The target is a STAS/SEC14 domain-containing protein from Flavobacteriaceae.

Target sequence: MIHSLTNNLLAVHELDIGVFRFYPNLVISEIKEGTVVTFEKALPLFSIGMEYYDMDTSLVYISDRKNSYSIDPTLHMEAKEIFSNLIGYGVVAYNEMSRKIAALEQKFVACPMGVFNSLDEAKIWAQDLLK

Starting antibody Fv, numbered sequentially along each chain: VH: QVQLVQSGAEVKKPGSSVKVSCKASGGTFSSGSISWVRQAPGQGLEWMGGIGTKSGTTNYAQKFQGRVTITADESTSTAYMELSSLRSEDTAVYYCARKLTGDPNSNFWGQGTLVTVSS VL: DIQMTQSPSSLSASVGDRVTITCRASQSGVFSLNWYQQKPGKAPKLLIYAVSNLQSGVPSRFSGSGSGTDFTLTISSLQPEDFATYYCQQRFYPIATFGQGTKVEIK

Structure prediction before any mutation:
């Protein structure tokens, strides 16, 4: 049951910045190649997230970084203010550059953060956080 | 089927309080939230506040802070909205609305409760 | 609390017309922007959630768009059953706010 968090896919949303898979306690994102994720560009994601999750729902977000993109570091602080129920931010990195970028982001992430070599590892970590 | 049934119409005097009930059926009561919205005759919709039905966490519009109290009772699947220090301007139809966790399409409304405040 | 201003407050249009209603937030920020339809004597009905997502069972002639502080509900070809008052609603956790409404009359 290592993947129980993904047994019930609620929806897949294709947004301008990428594809987002919504589960009861988990969002998995794949951002498009070359995207610069700013607060303004993330607003559609936050708007949709408010429709799936309330404050009573513990939430983990996993960024599956199959593509290269950059993120405005202030976004992490704003995201936590909006989703105070966010208890984990996971990054799946497939190369050393992605790992270095995640390390820089860590300074701005206001919840437990993890960097993993595979989506399966990230899901196990998320399951432990959600207990 | 999710349904919301509200208590009946009330006539109140200025300075008194009113407590409107909203009984939910269908779905899990502790899933999502219940909000209260009012509409004065000929006027628009006005959001008053809401409650997370699992945590009991409440949030109120600034206009109603201090006058409105929203509660929920899981054992009876019923939410309540109490508005105190009533004035004639509080004459309105009061609606409860329910949203279930994990379902963006879930938006269910009670039938409305007319509260008339007159001297 | 964020204020939502709708424009116009009312309009008259013919069956088949394209109708556009706008909603402006008093400040930018993250919120779920919804659109509701309300007919006389009835509770509001959700049409669109999170800016542009059509509620199940709502005809495809309804669409939503917008970003920042400016949002739009469009009815591509107005039908007789579309006469109603339309409200935008923002939900900026944990608060929500409705616009003042736009009455659509069909001639």
């Amino acid at each position: 049951m290592i993947h129980s968090l993904t047994n019930n896919l609620l929806a897949v949303h294709e947004l301008d910045i990428g594809v987002f898979r919504f589960y009861p306690n988990l969002v998995i994102s794949e951002i498009k190649e070359g995207t610069v994720v700013t607060f303004e560009k993330a607003l559609p994601l936050f708007s949709i997230g408010m429709e799936y999750y309330d404050m009573d729902t513990s939430l983990v977000y996993i960024s599956d970084r199959k593509n290269s993109y950059s993120i405005d570091p202030t976004l992490h602080m704003e995201a936590k203010e909006i989703f105070s129920n966010l208890i984990g931010y996971g990054v799946v990195a497939y190369n050393e550059m992605s790992r270095k970028i995640a390390a820089l982001e860590q300074k701005f992430v206001a919840c437990p953060m993890g960097v993993f070599n595979s989506l399966d590892e990230a899901k196990i970590w998320a399951q432990d956080l959600l207990k | 089927q999710v349904q919301l049934v509200q208590s009946g119409a009330e006539v109140k005097k200025p300075g008194s309080s009113v407590k409107v009930s909203c009984k939910a059926s269908g779905g899990t009561f502790s899933s999502g939230s219940i909000s209260w919205v009012r509409q004065a005759p000929g006027q628009g919709l006005e959001w008053m506040g809401g409650i997370g039905t699992k945590s009991g966490t409440t949030n109120y519009a600034q206009k109603f802070q201090g006058r409105v109290t929203i509660t929920a009772d899981e054992s009876t699947s019923t939410a309540y909205m109490e508005l105190s220090s009533l004035r004639s301007e509080d004459t309105a139809v009061y609606y409860c609305a329910r949203k279930l966790t994990g379902d963006p399409n879930s938006n269910f409304w009670g039938q409305g409760t007319l509260v008339t405040v007159s001297s | 609390d964020i204020q939502m201003t709708q424009s116009p407050s009312s309009l008259s249009a013919s069956v088949g017309d394209r109708v556009t209603i706008t909603c402006r937030a008093s400040q930018s920020g993250v919120f779920s922007l919804n659109w509701y339809q309300q007919k006389p004597g009835k509770a509001p009905k959700l049409l669109i959630y999170a800016v542009s997502n059509l509620q199940s069972g709502v005809p495809s002639r309804f669409s939503g768009s917008g970003s920042g502080t400016d949002f739009t509900l469009t009815i591509s070809s107005l039908q007789p059953e579309d006469f109603a008052t339309y409200y935008c609603q923002q939900r900026f956790y944990p608060i929500a706010t409705f616009g003042q409404g736009t009455k659509v009359e069909i001639k």

Every structure and binding outcome here comes from computation, not measurement.

Can I order light-chain N34D without worrying about losing binding? In the starting design, our first reference, this CDR-L1 asparagine only grazes target Glu51.

Prediction: No, binding likely drops sharply. The complex cannot be modelled reliably, but a negative charge beside Glu51 plausibly repels it. The reference stands.

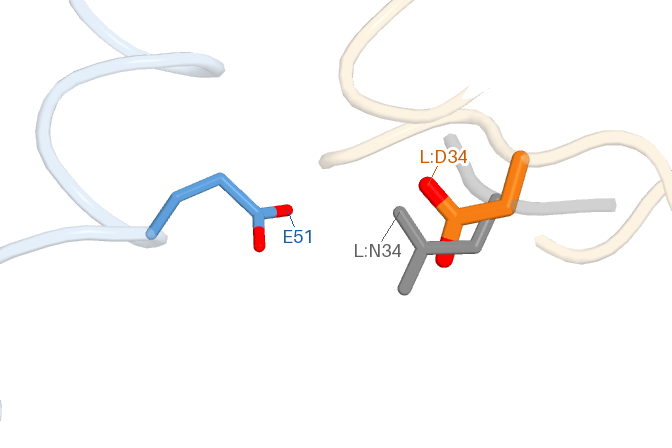
Light-chain N34D near target Glu51, with the old side chain gray, the new one orange and target residues blue. In every panel, a dashed line is a polar contact in that particular model; only those that persist from model to model count as bonds in the text.

If we introduced light-chain V30L and S32K, should we expect the binder to improve? In CDR-L1, Val30 rests against target Phe39, Leu43, Phe46, Met50 and Ile82. Ser32 contacts target Met50 and hydrogen-bonds to Glu51.

Prediction: No, expect a steep decline. No dependable pose emerges. Either larger side chain might crowd the interface, and neither is kept.

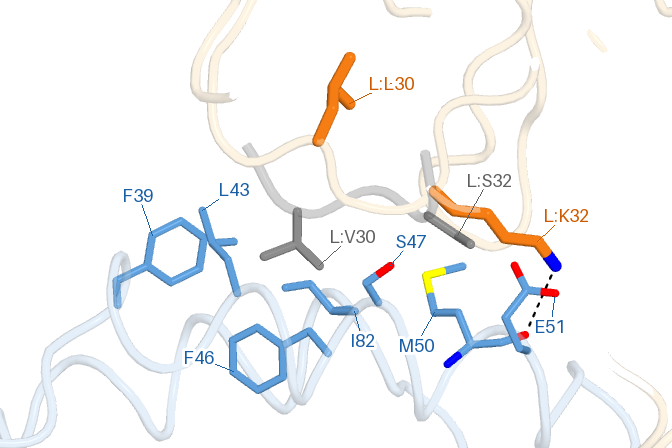
Light-chain V30L and S32K with target Phe39, Leu43, Met50, Glu51 and Ile82.

What would you expect from light-chain Y49L? This framework tyrosine lies against target Glu51.

Prediction: Expect roughly unchanged binding. Leucine keeps that contact, suggesting an aromatic ring is unnecessary here. Tyr49 stays.

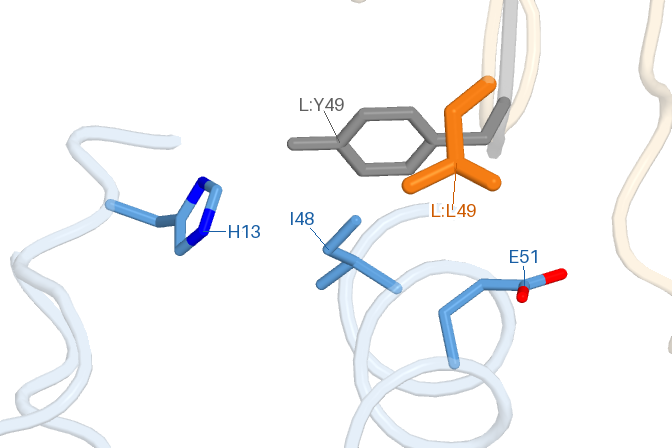
Light-chain Y49L with target His13, Ile48 and Glu51.

Can I order light-chain F31L without losing binding? Phe31, in CDR-L1, hydrogen-bonds through its backbone to target Ser47.

Prediction: Yes, binding should improve. Leucine preserves the bond and adds contact with target Met50 and Ile82, probably burying more of this hydrophobic patch. This design becomes the reference.

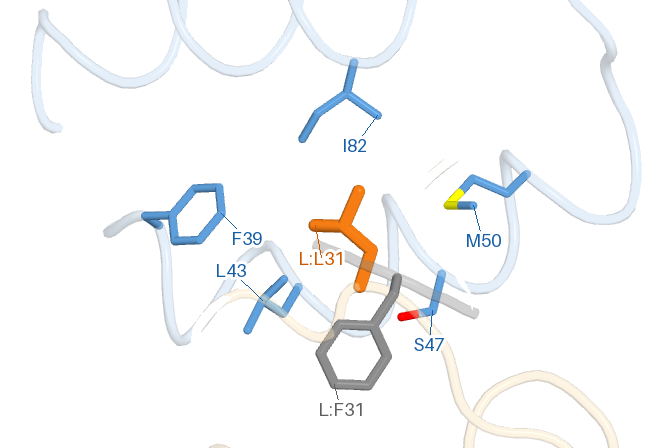
Light-chain F31L with target Ser47, Met50 and Ile82.

If we introduced heavy-chain G52N, should the binder improve? This CDR-H2 glycine just brushes target Asp56.

Prediction: No, expect no meaningful change. Asparagine hydrogen-bonds to target Asp54 and Asp56, but heavy-chain Lys54 stops resting against Asp56 and heavy-chain Ser55 loses its backbone bond to it. The gains and losses may cancel, and Gly52 stays.

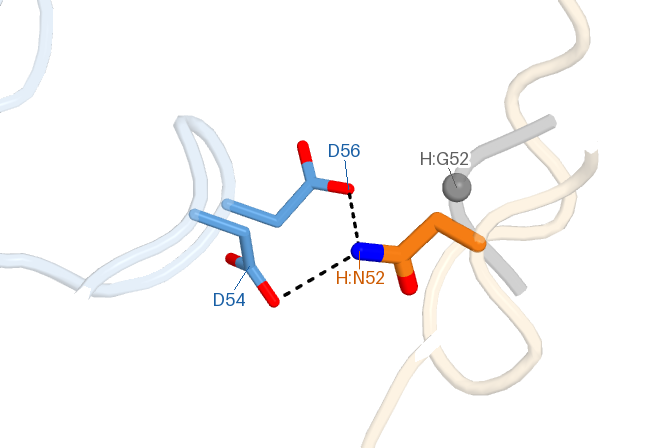
Heavy-chain G52N with target Asp54 and Asp56.

What would you expect from light-chain P94E? This CDR-L3 proline has no lasting contact with the target.

Prediction: Expect stronger binding, probably. Glutamate has no lasting contact either, so the effect looks indirect. Light-chain Phe92 now meets target Met50 and Met55, and the heavy-chain Gly32 backbone bonds to target Asp54, while light-chain Ala50 leaves target Ile48. Removing proline may let the loop settle differently. This design becomes the reference.

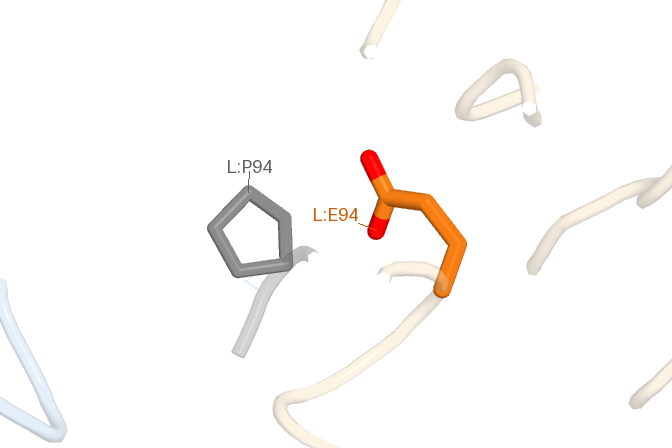
Light-chain P94E, with the old binder laid onto the new pose and no target residue close enough to draw.

Can I order heavy-chain T101I without losing binding? Thr101, in CDR-H3, touches target Asp54 and hydrogen-bonds to it.

Prediction: Yes, binding should hold steady. Isoleucine still touches Asp54, though without the hydroxyl the bond disappears, as do backbone bonds from heavy-chain Gly32 and Ser55 to target Asp54 and Asp56. These polar links seem to contribute little. The reference is unchanged.

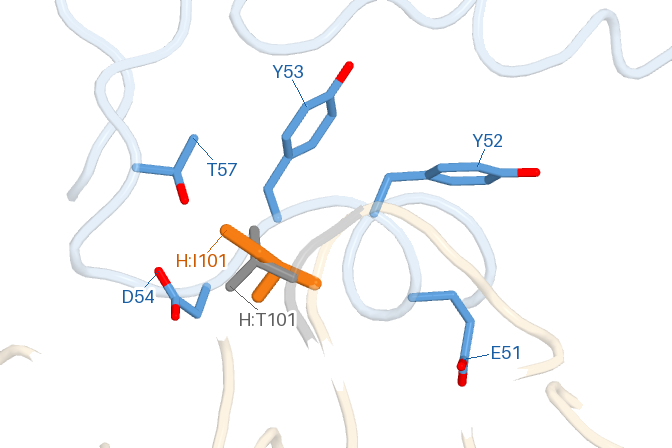
Heavy-chain T101I with target Tyr53, Asp54 and Thr57.

If we introduced heavy-chain G102Y and light-chain Q55A, should the binder improve? Gly102, in CDR-H3, forms a backbone-to-backbone hydrogen bond with target Tyr52. Gln55, in CDR-L2, makes no persistent target contact.

Prediction: Yes, improvement is expected. Tyr102 keeps the backbone bond, nestles against target Leu10, Pro24, Tyr53 and Thr57, and hydrogen-bonds to the Pro24 backbone. Ala55 stays clear of the target, while light-chain Ala50 regains target Ile48. Filling the space beside glycine is a plausible explanation, but the mutations are not tested separately. Both join the reference.

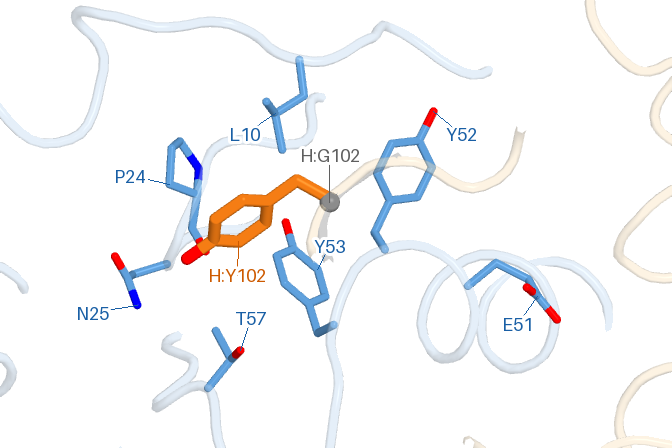
Heavy-chain G102Y with target Leu10, Pro24, Tyr52, Tyr53 and Thr57.

What would you expect from heavy-chain P104M? This CDR-H3 proline sits against target Glu51 and Tyr52.

Prediction: Expect much weaker binding. Methionine retains Tyr52 and reaches target His13 but gives up Glu51, and light-chain Ser32 slips off target Ser47. Proline's compact, rigid ring may hold the loop in a shape that fits. Pro104 stays.

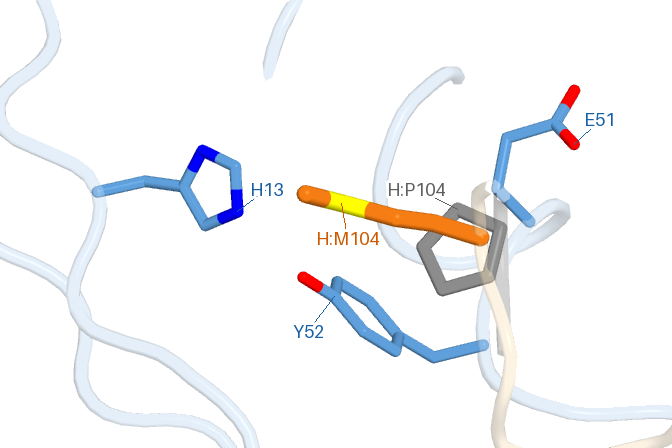
Heavy-chain P104M with target His13, Glu51 and Tyr52.

Can I order heavy-chain Y102L without losing binding? Tyr102 covers target Leu10, Pro24, Tyr53 and Thr57 and bonds to the Pro24 and Tyr52 backbones.

Prediction: Yes, binding should stay about level. Leucine loses Thr57 and the bond to Pro24 but keeps the rest, so hydrophobic filling probably matters more than tyrosine's hydroxyl. The reference keeps Tyr102.

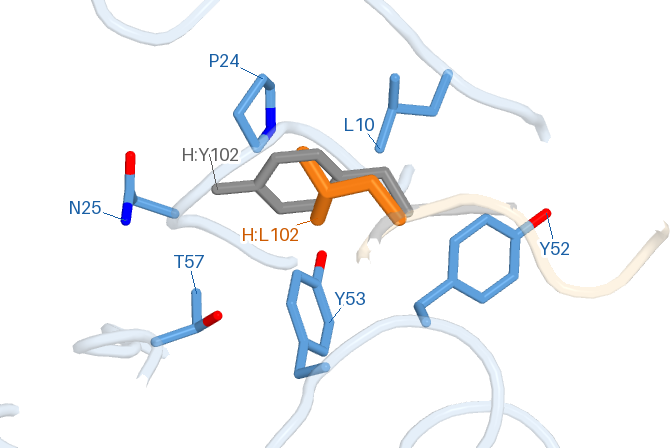
Heavy-chain Y102L with target Leu10, Pro24, Tyr53 and Thr57.

If we introduced light-chain L31Y and Y93F, should the binder improve? Leu31 contacts target Met50 and Ile82, with a backbone bond to Ser47. Tyr93, in CDR-L3, contacts target Met50, Asp54 and Met55 and bonds to the Ile82 backbone.

Prediction: No, expect little difference. Tyr31 adds target Phe39 and Leu43, while Phe93 adds target Tyr53 and Phe83 but loses its hydrogen bond. Light-chain Glu94 also comes close to the like-charged target Asp54. These costs may offset the broader contact, and neither mutation is kept.

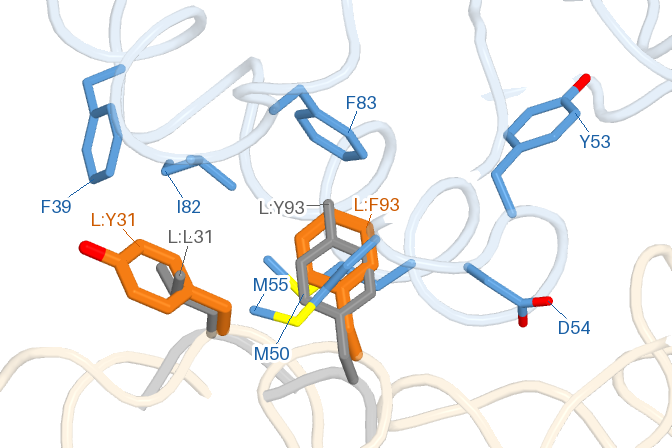
Light-chain L31Y and Y93F with target Phe39, Met50, Tyr53, Ile82 and Phe83.

What would you expect from light-chain Y93P? Tyr93 again starts against target Met50, Asp54 and Met55, bonded to the Ile82 backbone.

Prediction: Expect roughly unchanged binding. Proline touches only Met55 and Ile82 and forms no hydrogen bond. Gains elsewhere may compensate, including a salt bridge from heavy-chain Lys99 to target Glu51. Tyr93 stays.

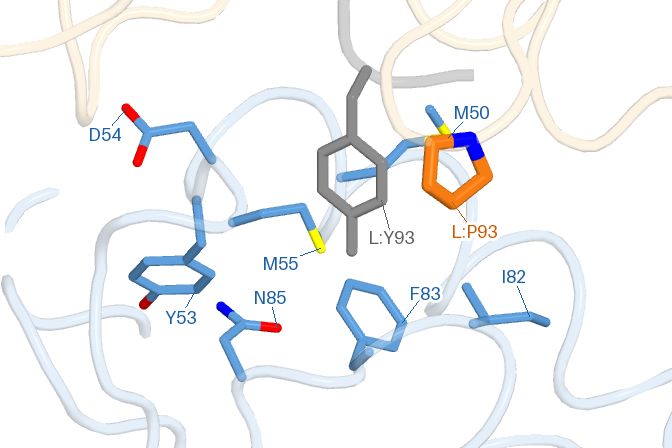
Light-chain Y93P with target Met50, Asp54, Met55 and Ile82.

Can I order light-chain S32F and Y49F without losing binding? Ser32 touches target Ser47 and hydrogen-bonds to target Glu51, which Tyr49 also leans against.

Prediction: No, binding likely falls a long way. Both phenylalanines touch Glu51, and Phe32 meets target Met50, but the serine's hydrogen bond and light-chain Arg91's salt bridge to Glu51 are gone. Surrounding a charge with nonpolar rings while removing its partners is probably costly. Since leucine is tolerated at 49, S32F is the likelier cause, though it is not tested alone. Both are dropped.

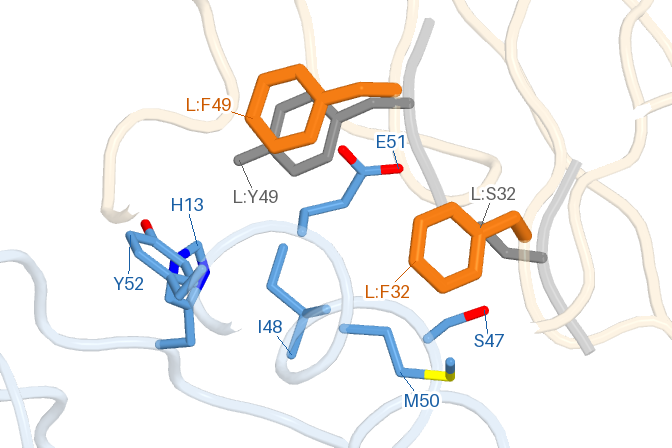
Light-chain S32F and Y49F with target Ser47, Met50 and Glu51.

If we introduced light-chain S32G and Y49K, should the binder improve? Both original residues meet target Glu51, Ser32 through a hydrogen bond and Tyr49 by lying alongside it.

Prediction: No, expect a decline. Glycine loses the bond and only skims target Ser47 and Met50. Lysine, despite its complementary charge, finds no stable contact with Glu51. Either loss could be responsible, and the reference stands.

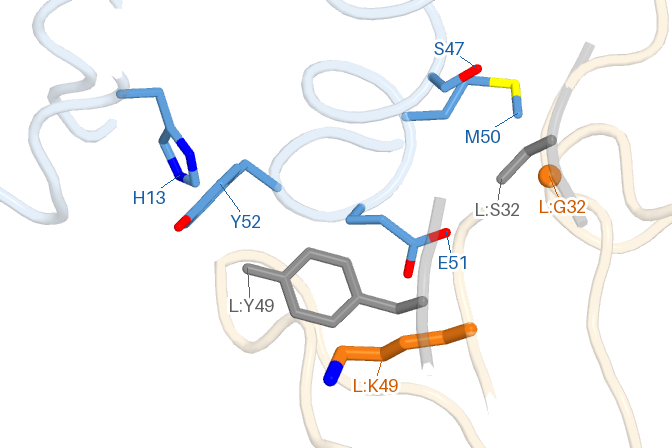
Light-chain S32G and Y49K with target Ser47, Met50 and Glu51.

What would you expect from light-chain Y49G alone? Tyr49's contact is still with target Glu51.

Prediction: Expect weaker binding, likely. Glycine no longer holds any contact with the target. Together with the leucine result, this suggests position 49 needs enough bulk to reach Glu51. The mutation is not kept.

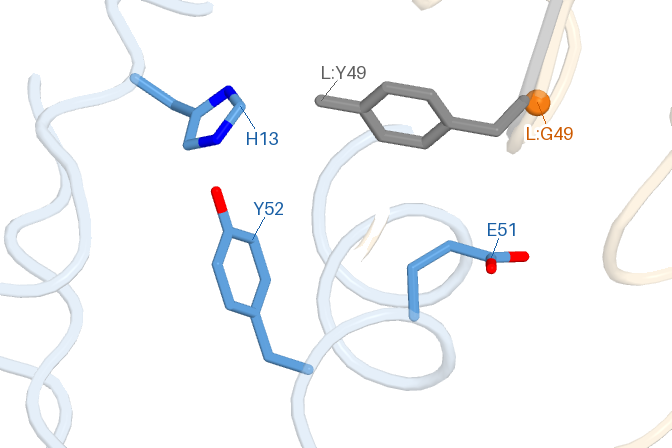
Light-chain Y49G with target His13, Glu51 and Tyr52.

The best design overall carries light-chain F31L, Q55A and P94E with heavy-chain G102Y. It is predicted to bind far better than the start, with a confidently modelled interface.

Final sequence: VH: QVQLVQSGAEVKKPGSSVKVSCKASGGTFSSGSISWVRQAPGQGLEWMGGIGTKSGTTNYAQKFQGRVTITADESTSTAYMELSSLRSEDTAVYYCARKLTYDPNSNFWGQGTLVTVSS VL: DIQMTQSPSSLSASVGDRVTITCRASQSGVLSLNWYQQKPGKAPKLLIYAVSNLASGVPSRFSGSGSGTDFTLTISSLQPEDFATYYCQQRFYEIATFGQGTKVEIK

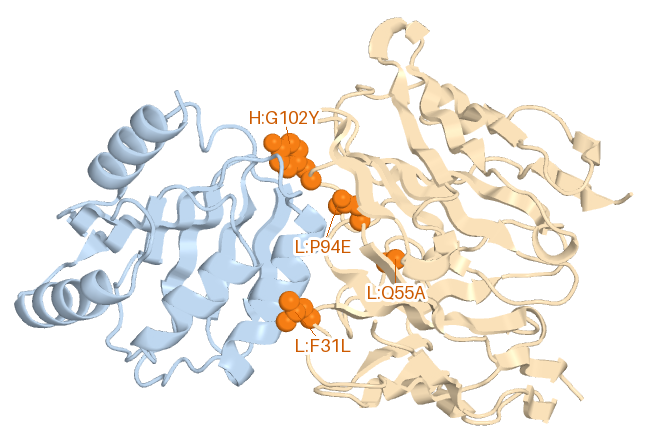
The final complex, with the target pale blue, the binder pale orange and side chains that differ from the start as orange spheres.

The predictions favor a binder that surrounds target Glu51 with suitable partners: a small hydrogen-bonding serine at light-chain 32, arginine's positive charge at light-chain 91, a substantial side chain such as tyrosine or leucine at light-chain 49, and proline at heavy-chain 104.

They also favor hydrophobic contact on either side. Leucine at light-chain 31 suits target Met50 and Ile82, and tyrosine or leucine at heavy-chain 102 suits target Leu10, Pro24 and Tyr53. Glutamate is preferred over proline at light-chain 94, apparently indirectly. Light-chain 93 and heavy-chain 101 tolerate the substitutions tried, and extra hydrogen bonds from heavy-chain 52 to the target's aspartates bring no predicted gain.

The changes to avoid are a negative charge at light-chain 34, methionine at heavy-chain 104 and glycine at light-chain 49. Replacing light-chain Ser32 also looks risky: every design that does so is predicted to bind more weakly, although each carries a second mutation.